A tyrosine sits among lysines and arginines on a helix of our target, a bacterial Rrf2 family transcriptional regulator, offering an aromatic ring in a positively charged site.

Here is the target: MKISTKGRYGLRILADIALHQNGAPRLIREIAESQKLSQKYVSRIIIGLRKGGFLESIRGAHGGYRLARPASEINLLEVFEATEGKVCIIGCAECPKKCARADGCAARPVWKLLNENIKKTLAGITLEEAAKKASVSGGAHDYCI

And here is our starting minibinder, 77 residues long: GLEEIMARLFANNAMDNLHDELKQSGYSYDDIQDMMDILMRANDLLEDGEPISPSLERRAMRAAREVEAMRARRANQ

Predicted starting complex, target first:
Amino acid sequence: MKISTKGRYGLRILADIALHQNGAPRLIREIAESQKLSQKYVSRIIIGLRKGGFLESIRGAHGGYRLARPASEINLLEVFEATEGKVCIIGCAECPKKCARADGCAARPVWKLLNENIKKTLAGITLEEAAKKASVSGGAHDYCI
Amino acid sequence: GLEEIMARLFANNAMDNLHDELKQSGYSYDDIQDMMDILMRANDLLEDGEPISPSLERRAMRAAREVEAMRARRANQ
Repeated sequence: MKISTKGRYGLRILADIALHQNGAPRLIREIAESQKLSQKYVSRIIIGLRKGGFLESIRGAHGGYRLARPASEINLLEVFEATEGKVCIIGCAECPKKCARADGCAARPVWKLLNENIKKTLAGITLEEAAKKASVSGGAHDYCI
Repeated sequence: GLEEIMARLFANNAMDNLHDELKQSGYSYDDIQDMMDILMRANDLLEDGEPISPSLERRAMRAAREVEAMRARRANQ
């Protein structure tokens, strides 16, 4: 399993907004400048993050974005699933599309267990915690999990 | 092809420095925005296994080759 570019930048965008939640709504230009991304790309990612229920938009030509829920109530599993889809390390680990031969496979129970542990790990980390780690490290760590 | 160039361009988080590299190389803000948008759009489609229009493919290939040329020039300075 490989974290996609979309998943990496989705988390970075959310963390940026979380760190700036104390004031004015975050503008797309501000996010793009902070994260060194194009404004159009940030805009496309934000569409998905809004659809996932993480962001609310603020009206008009002076619009911006805020978290729709507290960062302490957003876990990284839901962020991952909004940007990447279901956690699926290998097809036979209950990925929805192609689980062909479940019975009789000696390895499948191992991959299911690992897949569940990855989901538990992500669900145990809040956006608040992820954003704090990035702030303390001064940007030394990537925002991806 | 495009897949190969894009794999190199996005390998090892190399895109994380691209904005600043382009700025330091004298690209205008608008050019940086357009180049990064084209590259990231194409990369997202490749990662998702989605088709890329011939127009986007040509634009992404041109942008990717320009980035490689810029990086080659910087490496020789």

Every structure and effect that follows is a model's prediction, untested by experiment.

That tyrosine is target Y41, and M40 and D44 of the binder's third helix rest against it. The binder's second helix faces target R8, Y9, R12 and K36. Each variant is made from the best design so far, the incumbent, and its mutations carry forward only if it takes over.

## Variant 1

For this binder, Q33->N with E47->A is predicted to hinder binding severely. Binder Q33 lies against target S38 and hydrogen-bonds to the Q39 backbone, while binder E47 bonds to target T5. Asparagine has less reach, and alanine has no polar side chain. The model cannot place the variant reliably, and we cannot apportion the blame.

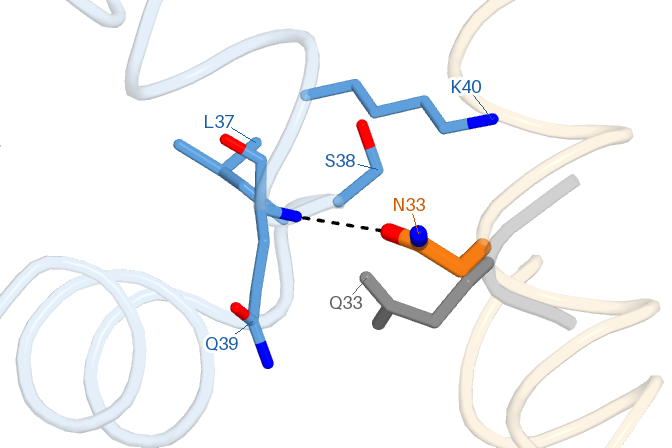
Binder Q33->N, old side chain gray and new orange, with target L37, S38, Q39 and K40 in blue. These views use one predicted model apiece and draw its polar contacts as dashes; the discussion ignores those that don't recur across predictions.

## Variant 2

The computed effect of D16->W on binding, judged against the incumbent, is a reduction. On the binder's second helix, D16 forms salt bridges with target R8 and R12 and a hydrogen bond with Y9. Tryptophan trades these for packing against target R12 and C144, apparently a poor exchange.

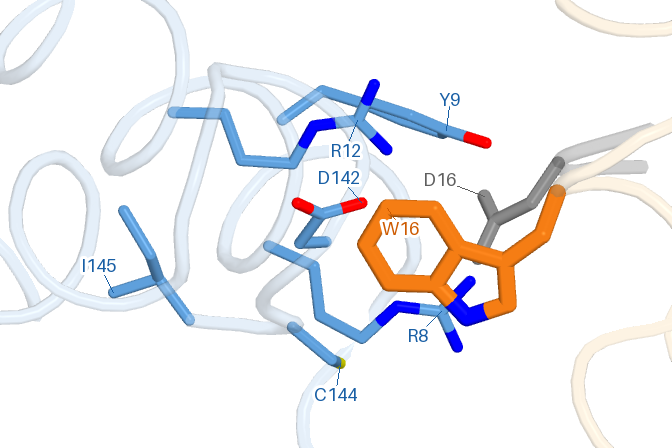
Binder D16->W near target R8, Y9, R12 and C144.

## Variant 3

If D16->F and D37->E were made, modelled binding would probably be badly compromised. Phenylalanine removes the charge that pairs with target R8 and R12. Glutamate keeps the charge facing target R44, but on a longer arm. No dependable complex emerges to show what either does instead.

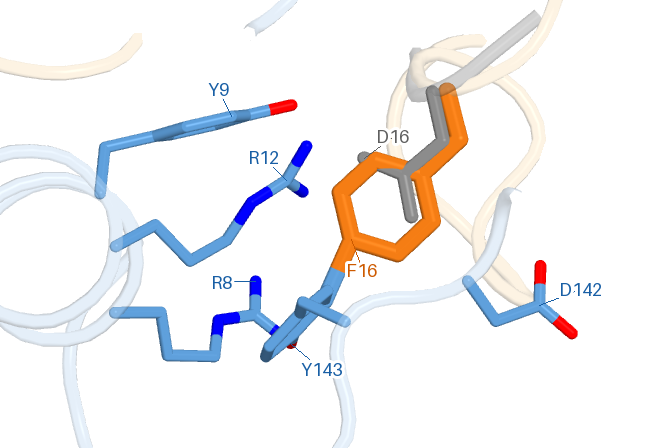
Binder D16->F near target R8, Y9 and R12.

## Variant 4

D20->Y with Q33->W greatly hinders predicted binding. Binder D20 pairs with target K36, a salt bridge that tyrosine cannot make, and tryptophan may be too bulky for glutamine's place beside target S38 and Q39. That is inference, because the variant's position is uncertain.

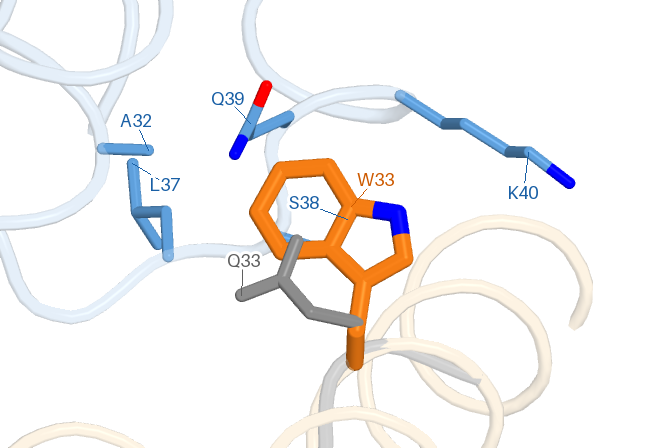
Binder Q33->W, laid onto the earlier pose, beside target S38 and Q39.

## Variant 5

The expected effect of M15->G with Q33->K is a large loss of binding. Binder M15 only grazes target Y9, but glycine could loosen the second helix. Lysine, meanwhile, replaces the amide bonded to target Q39 with a positive charge near target K40. Without a settled complex, both explanations stay open.

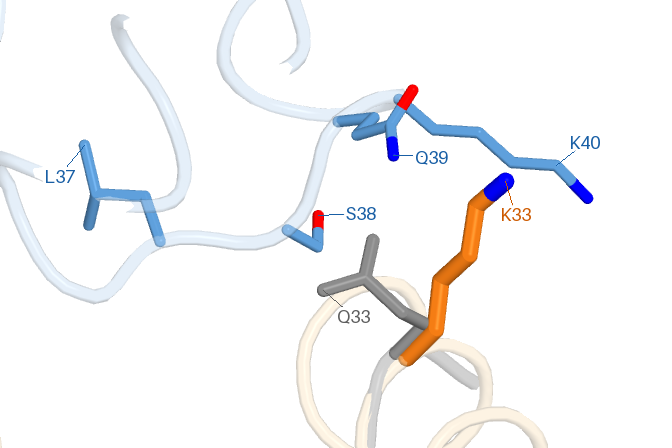
Binder Q33->K, laid onto the earlier pose, near target S38, Q39 and K40.

## Variant 6

With Y29->F and D44->S, binding would probably suffer greatly, according to the model. Phenylalanine lacks the hydroxyl that binder Y29 can offer its partner, target Q39. Serine is shorter than binder D44, which both touches and hydrogen-bonds to target Y41. Either loss could matter, and no clear docking results.

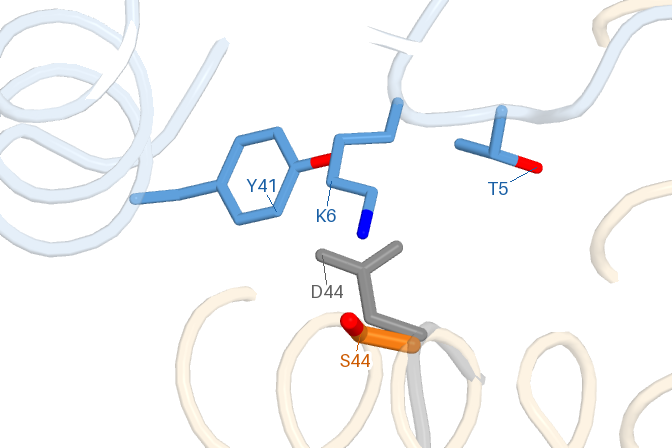
Binder D44->S, laid onto the earlier pose, with target T5, K6 and Y41.

## Variant 7

Together, D37->Q and D48->E are predicted to hinder binding. These aspartates on the binder's third helix pair with target R44 and K6, respectively. One mutation removes a charge and the other moves one outward, which may disturb the pairing, though the new geometry is unresolved.

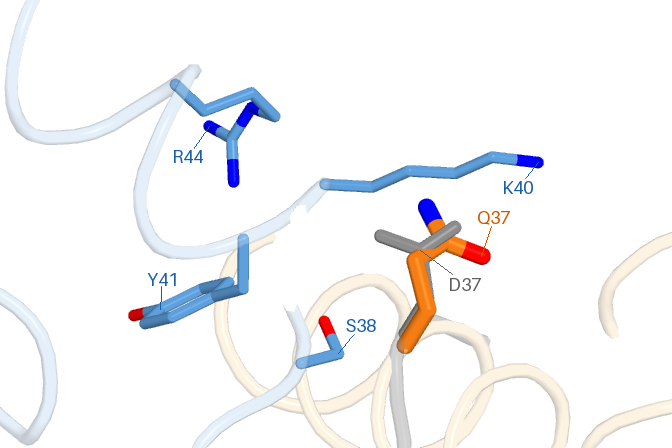
Binder D37->Q facing target K40, Y41 and R44.

## Variant 8

Against the incumbent, M36->F with D37->E reduces computed binding. Binder M36 only brushes target K36 and S38, while binder D37 lies on target K40 and pairs with R44. Both replacements are larger and may fit less easily, but there is no trustworthy arrangement to check.

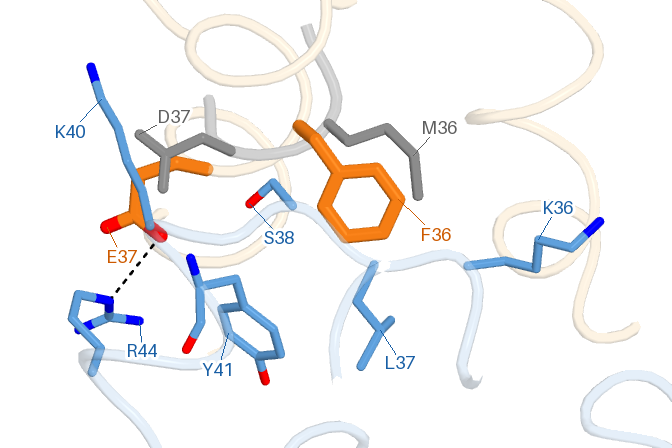
Binder M36->F and D37->E with target K36, S38, K40 and R44.

## Variant 9

Make D44->R and D48->S, and binding is expected to fall sharply. The binder gives up the acids that engage target Y41 and K6, and acquires a positive charge near that lysine. Repulsion is a plausible contributor, although the model finds no convincing placement.

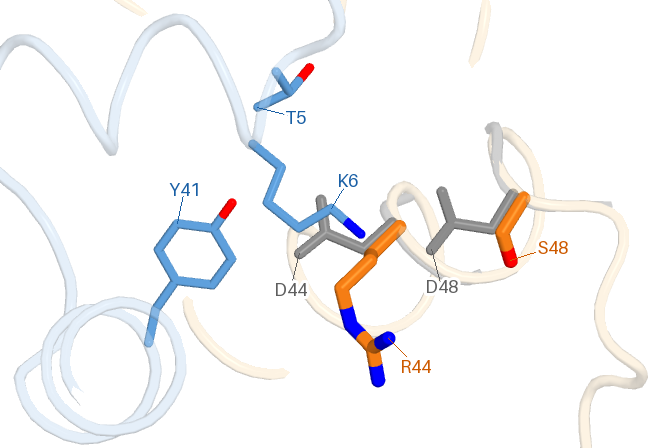
Binder D44->R and D48->S, laid onto the earlier pose, near target T5, K6 and Y41.

## Variant 10

For this binder, M36->Q helps predicted binding. Where methionine hardly meets the target, glutamine hydrogen-bonds to the backbone of target K36 and S38 and nestles against L37. Its amide seems well suited to the exposed backbone of this loop. This variant becomes the incumbent.

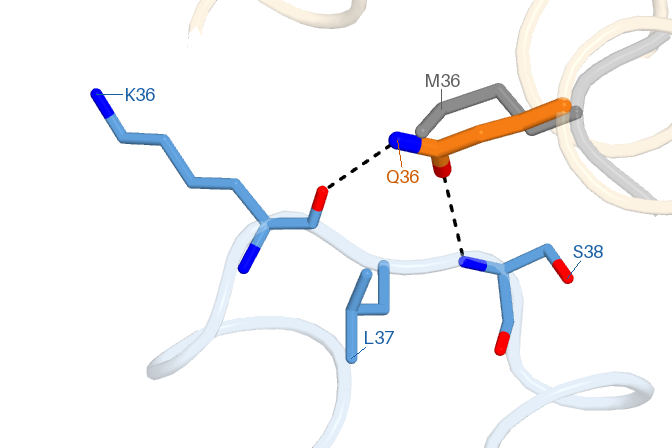
Binder M36->Q beside target K36, L37 and S38.

## Variant 11

The effect of R41->M, judged against the new incumbent, is a reduction in modelled binding. Binder R41 lies against target R44 despite their like charges. Methionine keeps the packing and removes the charge, which sounds favorable, so the contacts do not explain this result.

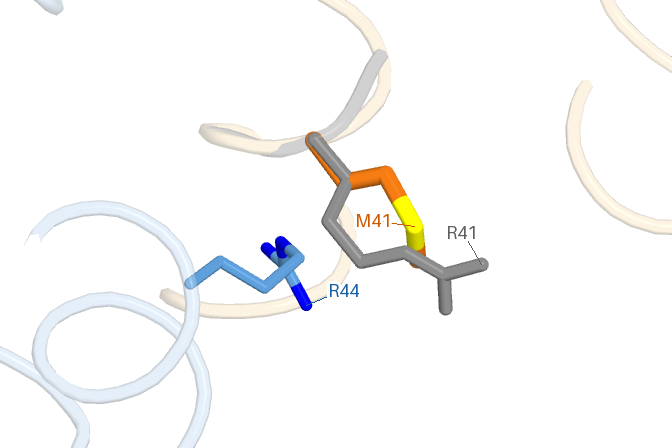
Binder R41->M next to target R44.

## Variant 12

If D16->V and Y29->N were made, predicted binding would be severely compromised. Valine merely skims target R8 and Y9, without aspartate's salt bridges or hydrogen bond, and asparagine loses tyrosine's hold on target Q39. Binder N13 also stops packing against target R8. The second and third helices both shed polar contacts.

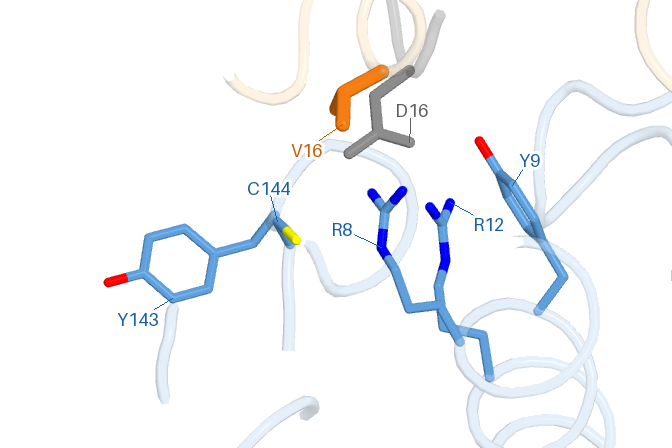
Binder D16->V near target R8, Y9 and R12.

## Variant 13

D16->E with Y29->H hinders binding in the model. Glutamate preserves the bonds to target R8, R12 and Y9, but histidine has no lasting contact with target Q39, and binder N13 loses its packing on target R8. Suspicion falls on histidine, although the longer acid could contribute.

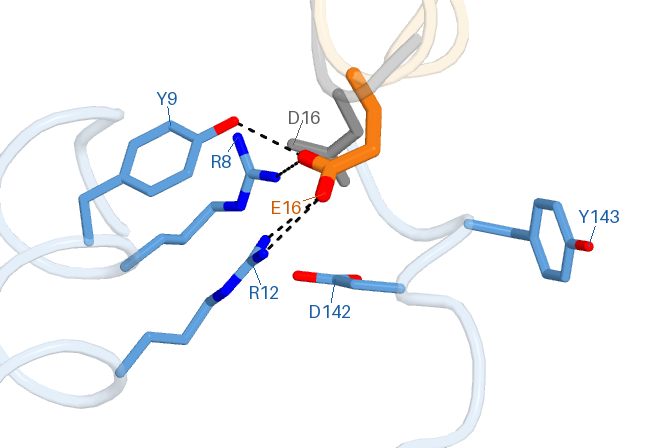
Binder D16->E with target R8, Y9 and R12.

## Variant 14

The predicted effect of Q36->D with D37->Q is a steep drop in binding. Aspartate is shorter than binder Q36 and cannot donate hydrogen bonds to the target's loop backbone as an amide can. Next door, glutamine forfeits the salt bridge to target R44. The model no longer settles on a complex.

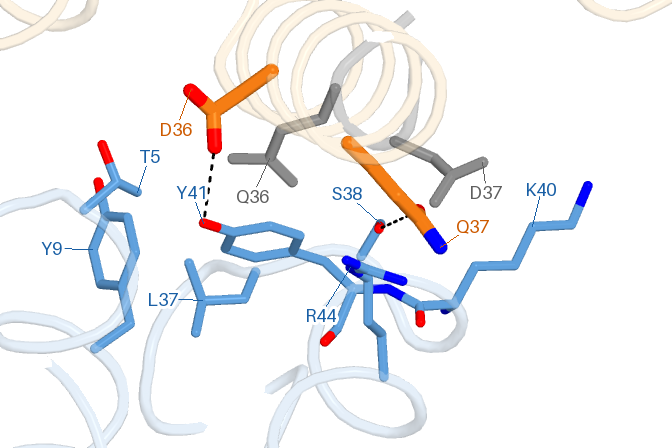
Binder Q36->D and D37->Q near target L37, S38, K40 and R44.

## Variant 15

With D37->E and D44->Q, computed binding would probably be compromised. Glutamate retains the contacts with target K40 and R44, but glutamine leaves target Y41 for T5 and K6. Elsewhere, binder Y29 loses target Q39, binder D48 loses target K6, and binder N13 swaps packing for a hydrogen bond at target R8. The gains apparently fail to cover the losses.

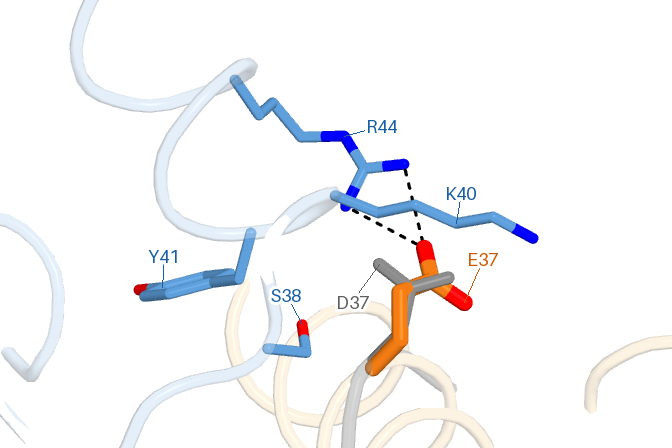
Binder D37->E facing target K40, Y41 and R44.

## Variant 16

M40->D is predicted to hinder binding greatly. Binder M40 sits against the rings of target Y9 and Y41, at the heart of the interface. A short, charged side chain probably loses that packing and is costly to bury. No reliable bound arrangement remains.

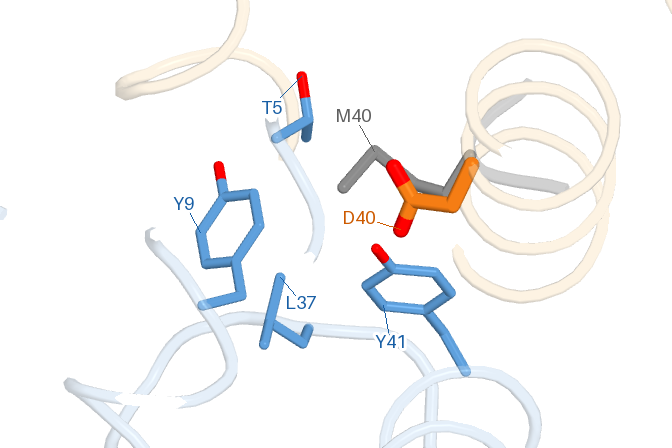
Binder M40->D, laid onto the earlier pose, among target T5, Y9, L37 and Y41.

## Variant 17

The effect of H19->W with Q33->N on predicted binding is roughly neutral. Tryptophan extends histidine's contact from target K36 to L37, which binder M40 now touches too. Asparagine keeps the bond to target Q39 and adds one to S38. These extra contacts bring no clear benefit, so the incumbent stays. Notice that Q33->N is tolerated here, which casts suspicion on E47->A in variant 1, though the backgrounds differ.

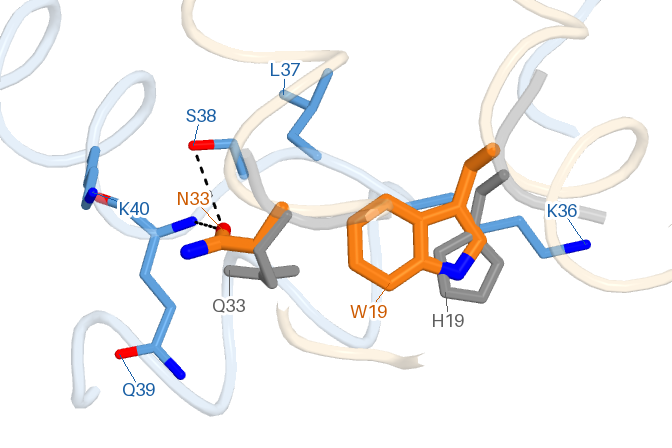
Binder H19->W and Q33->N along target K36, L37, S38 and Q39.

## Variant 18

If D37->F and M40->F were made, modelled binding would probably improve. Binder F37 gives up a salt bridge but lies against target K40, Y41 and R44. Binder F40 keeps target Y9 and Y41 and also reaches T5 and L37. Binder N13 gains a hydrogen bond to target R8, and binder D44 now touches target K6. Broader packing around target Y41 may be the reason, though neither ring can take the credit alone. Both carry forward in the new incumbent.

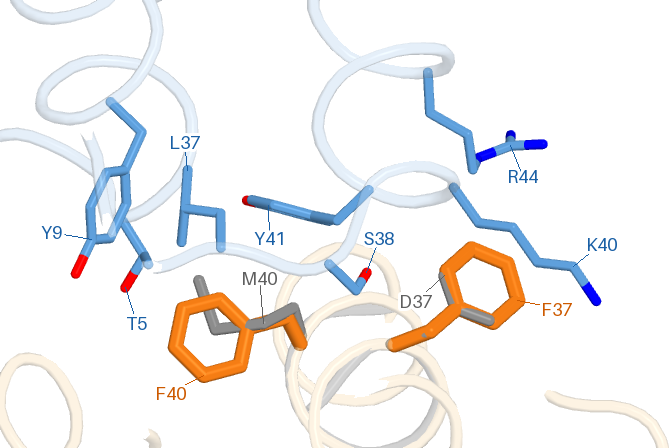
Binder D37->F and M40->F among target T5, Y9, L37, K40, Y41 and R44.

## Variant 19

For this binder, M15->L with R41->M helps predicted binding. Leucine loses the faint contact with target Y9, and methionine rests on target R44 without the like charge. Binder D16 gains packing on target Y9 but loses its bridge to R12, and binder D44 leaves target K6. Recall that R41->M alone lowers predicted binding in variant 11. The difference could come from leucine or from the neighboring phenylalanines, and we cannot tell which. Both mutations are kept.

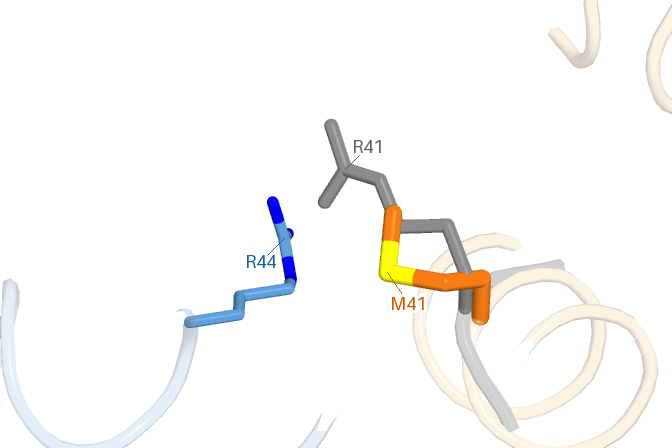
Binder R41->M beside target R44.

That last variant is our overall best, predicted to bind far better than the start. It carries M15->L, M36->Q, D37->F, M40->F and R41->M.

Its sequence is: GLEEIMARLFANNALDNLHDELKQSGYSYDDIQDMQFILFMANDLLEDGEPISPSLERRAMRAAREVEAMRARRANQ

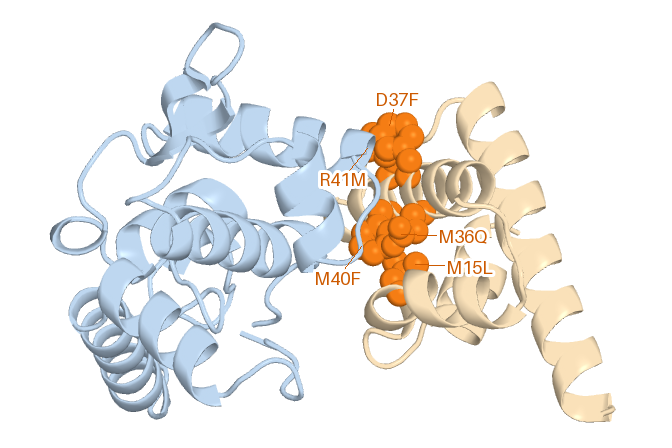
The final complex, with the target pale blue, the binder pale orange and side chains that differ from the start as orange spheres.

So what does this target want? At the center, the predictions favor aromatic packing, with phenylalanines at binder positions 37 and 40 around target Y41. Beside them, they favor glutamine at binder position 36, bonding to the target's loop backbone, the only gain traced to a single mutation. Methionine at binder position 41 is favored only in the company of L15 and those rings.

Around that center, they favor keeping the polar rim: binder D16, D20 and D48 opposite target R8, K36 and K6, binder D44 on target Y41, binder N43 and E47 on target T5, and binder Y29 and an amide at position 33 by target Q39. They argue against an acid at binder position 40 and a hydrophobic residue at 16. Stripping the rim's hydrogen bonds or adding positive charge also looks costly, although that evidence comes from paired mutations.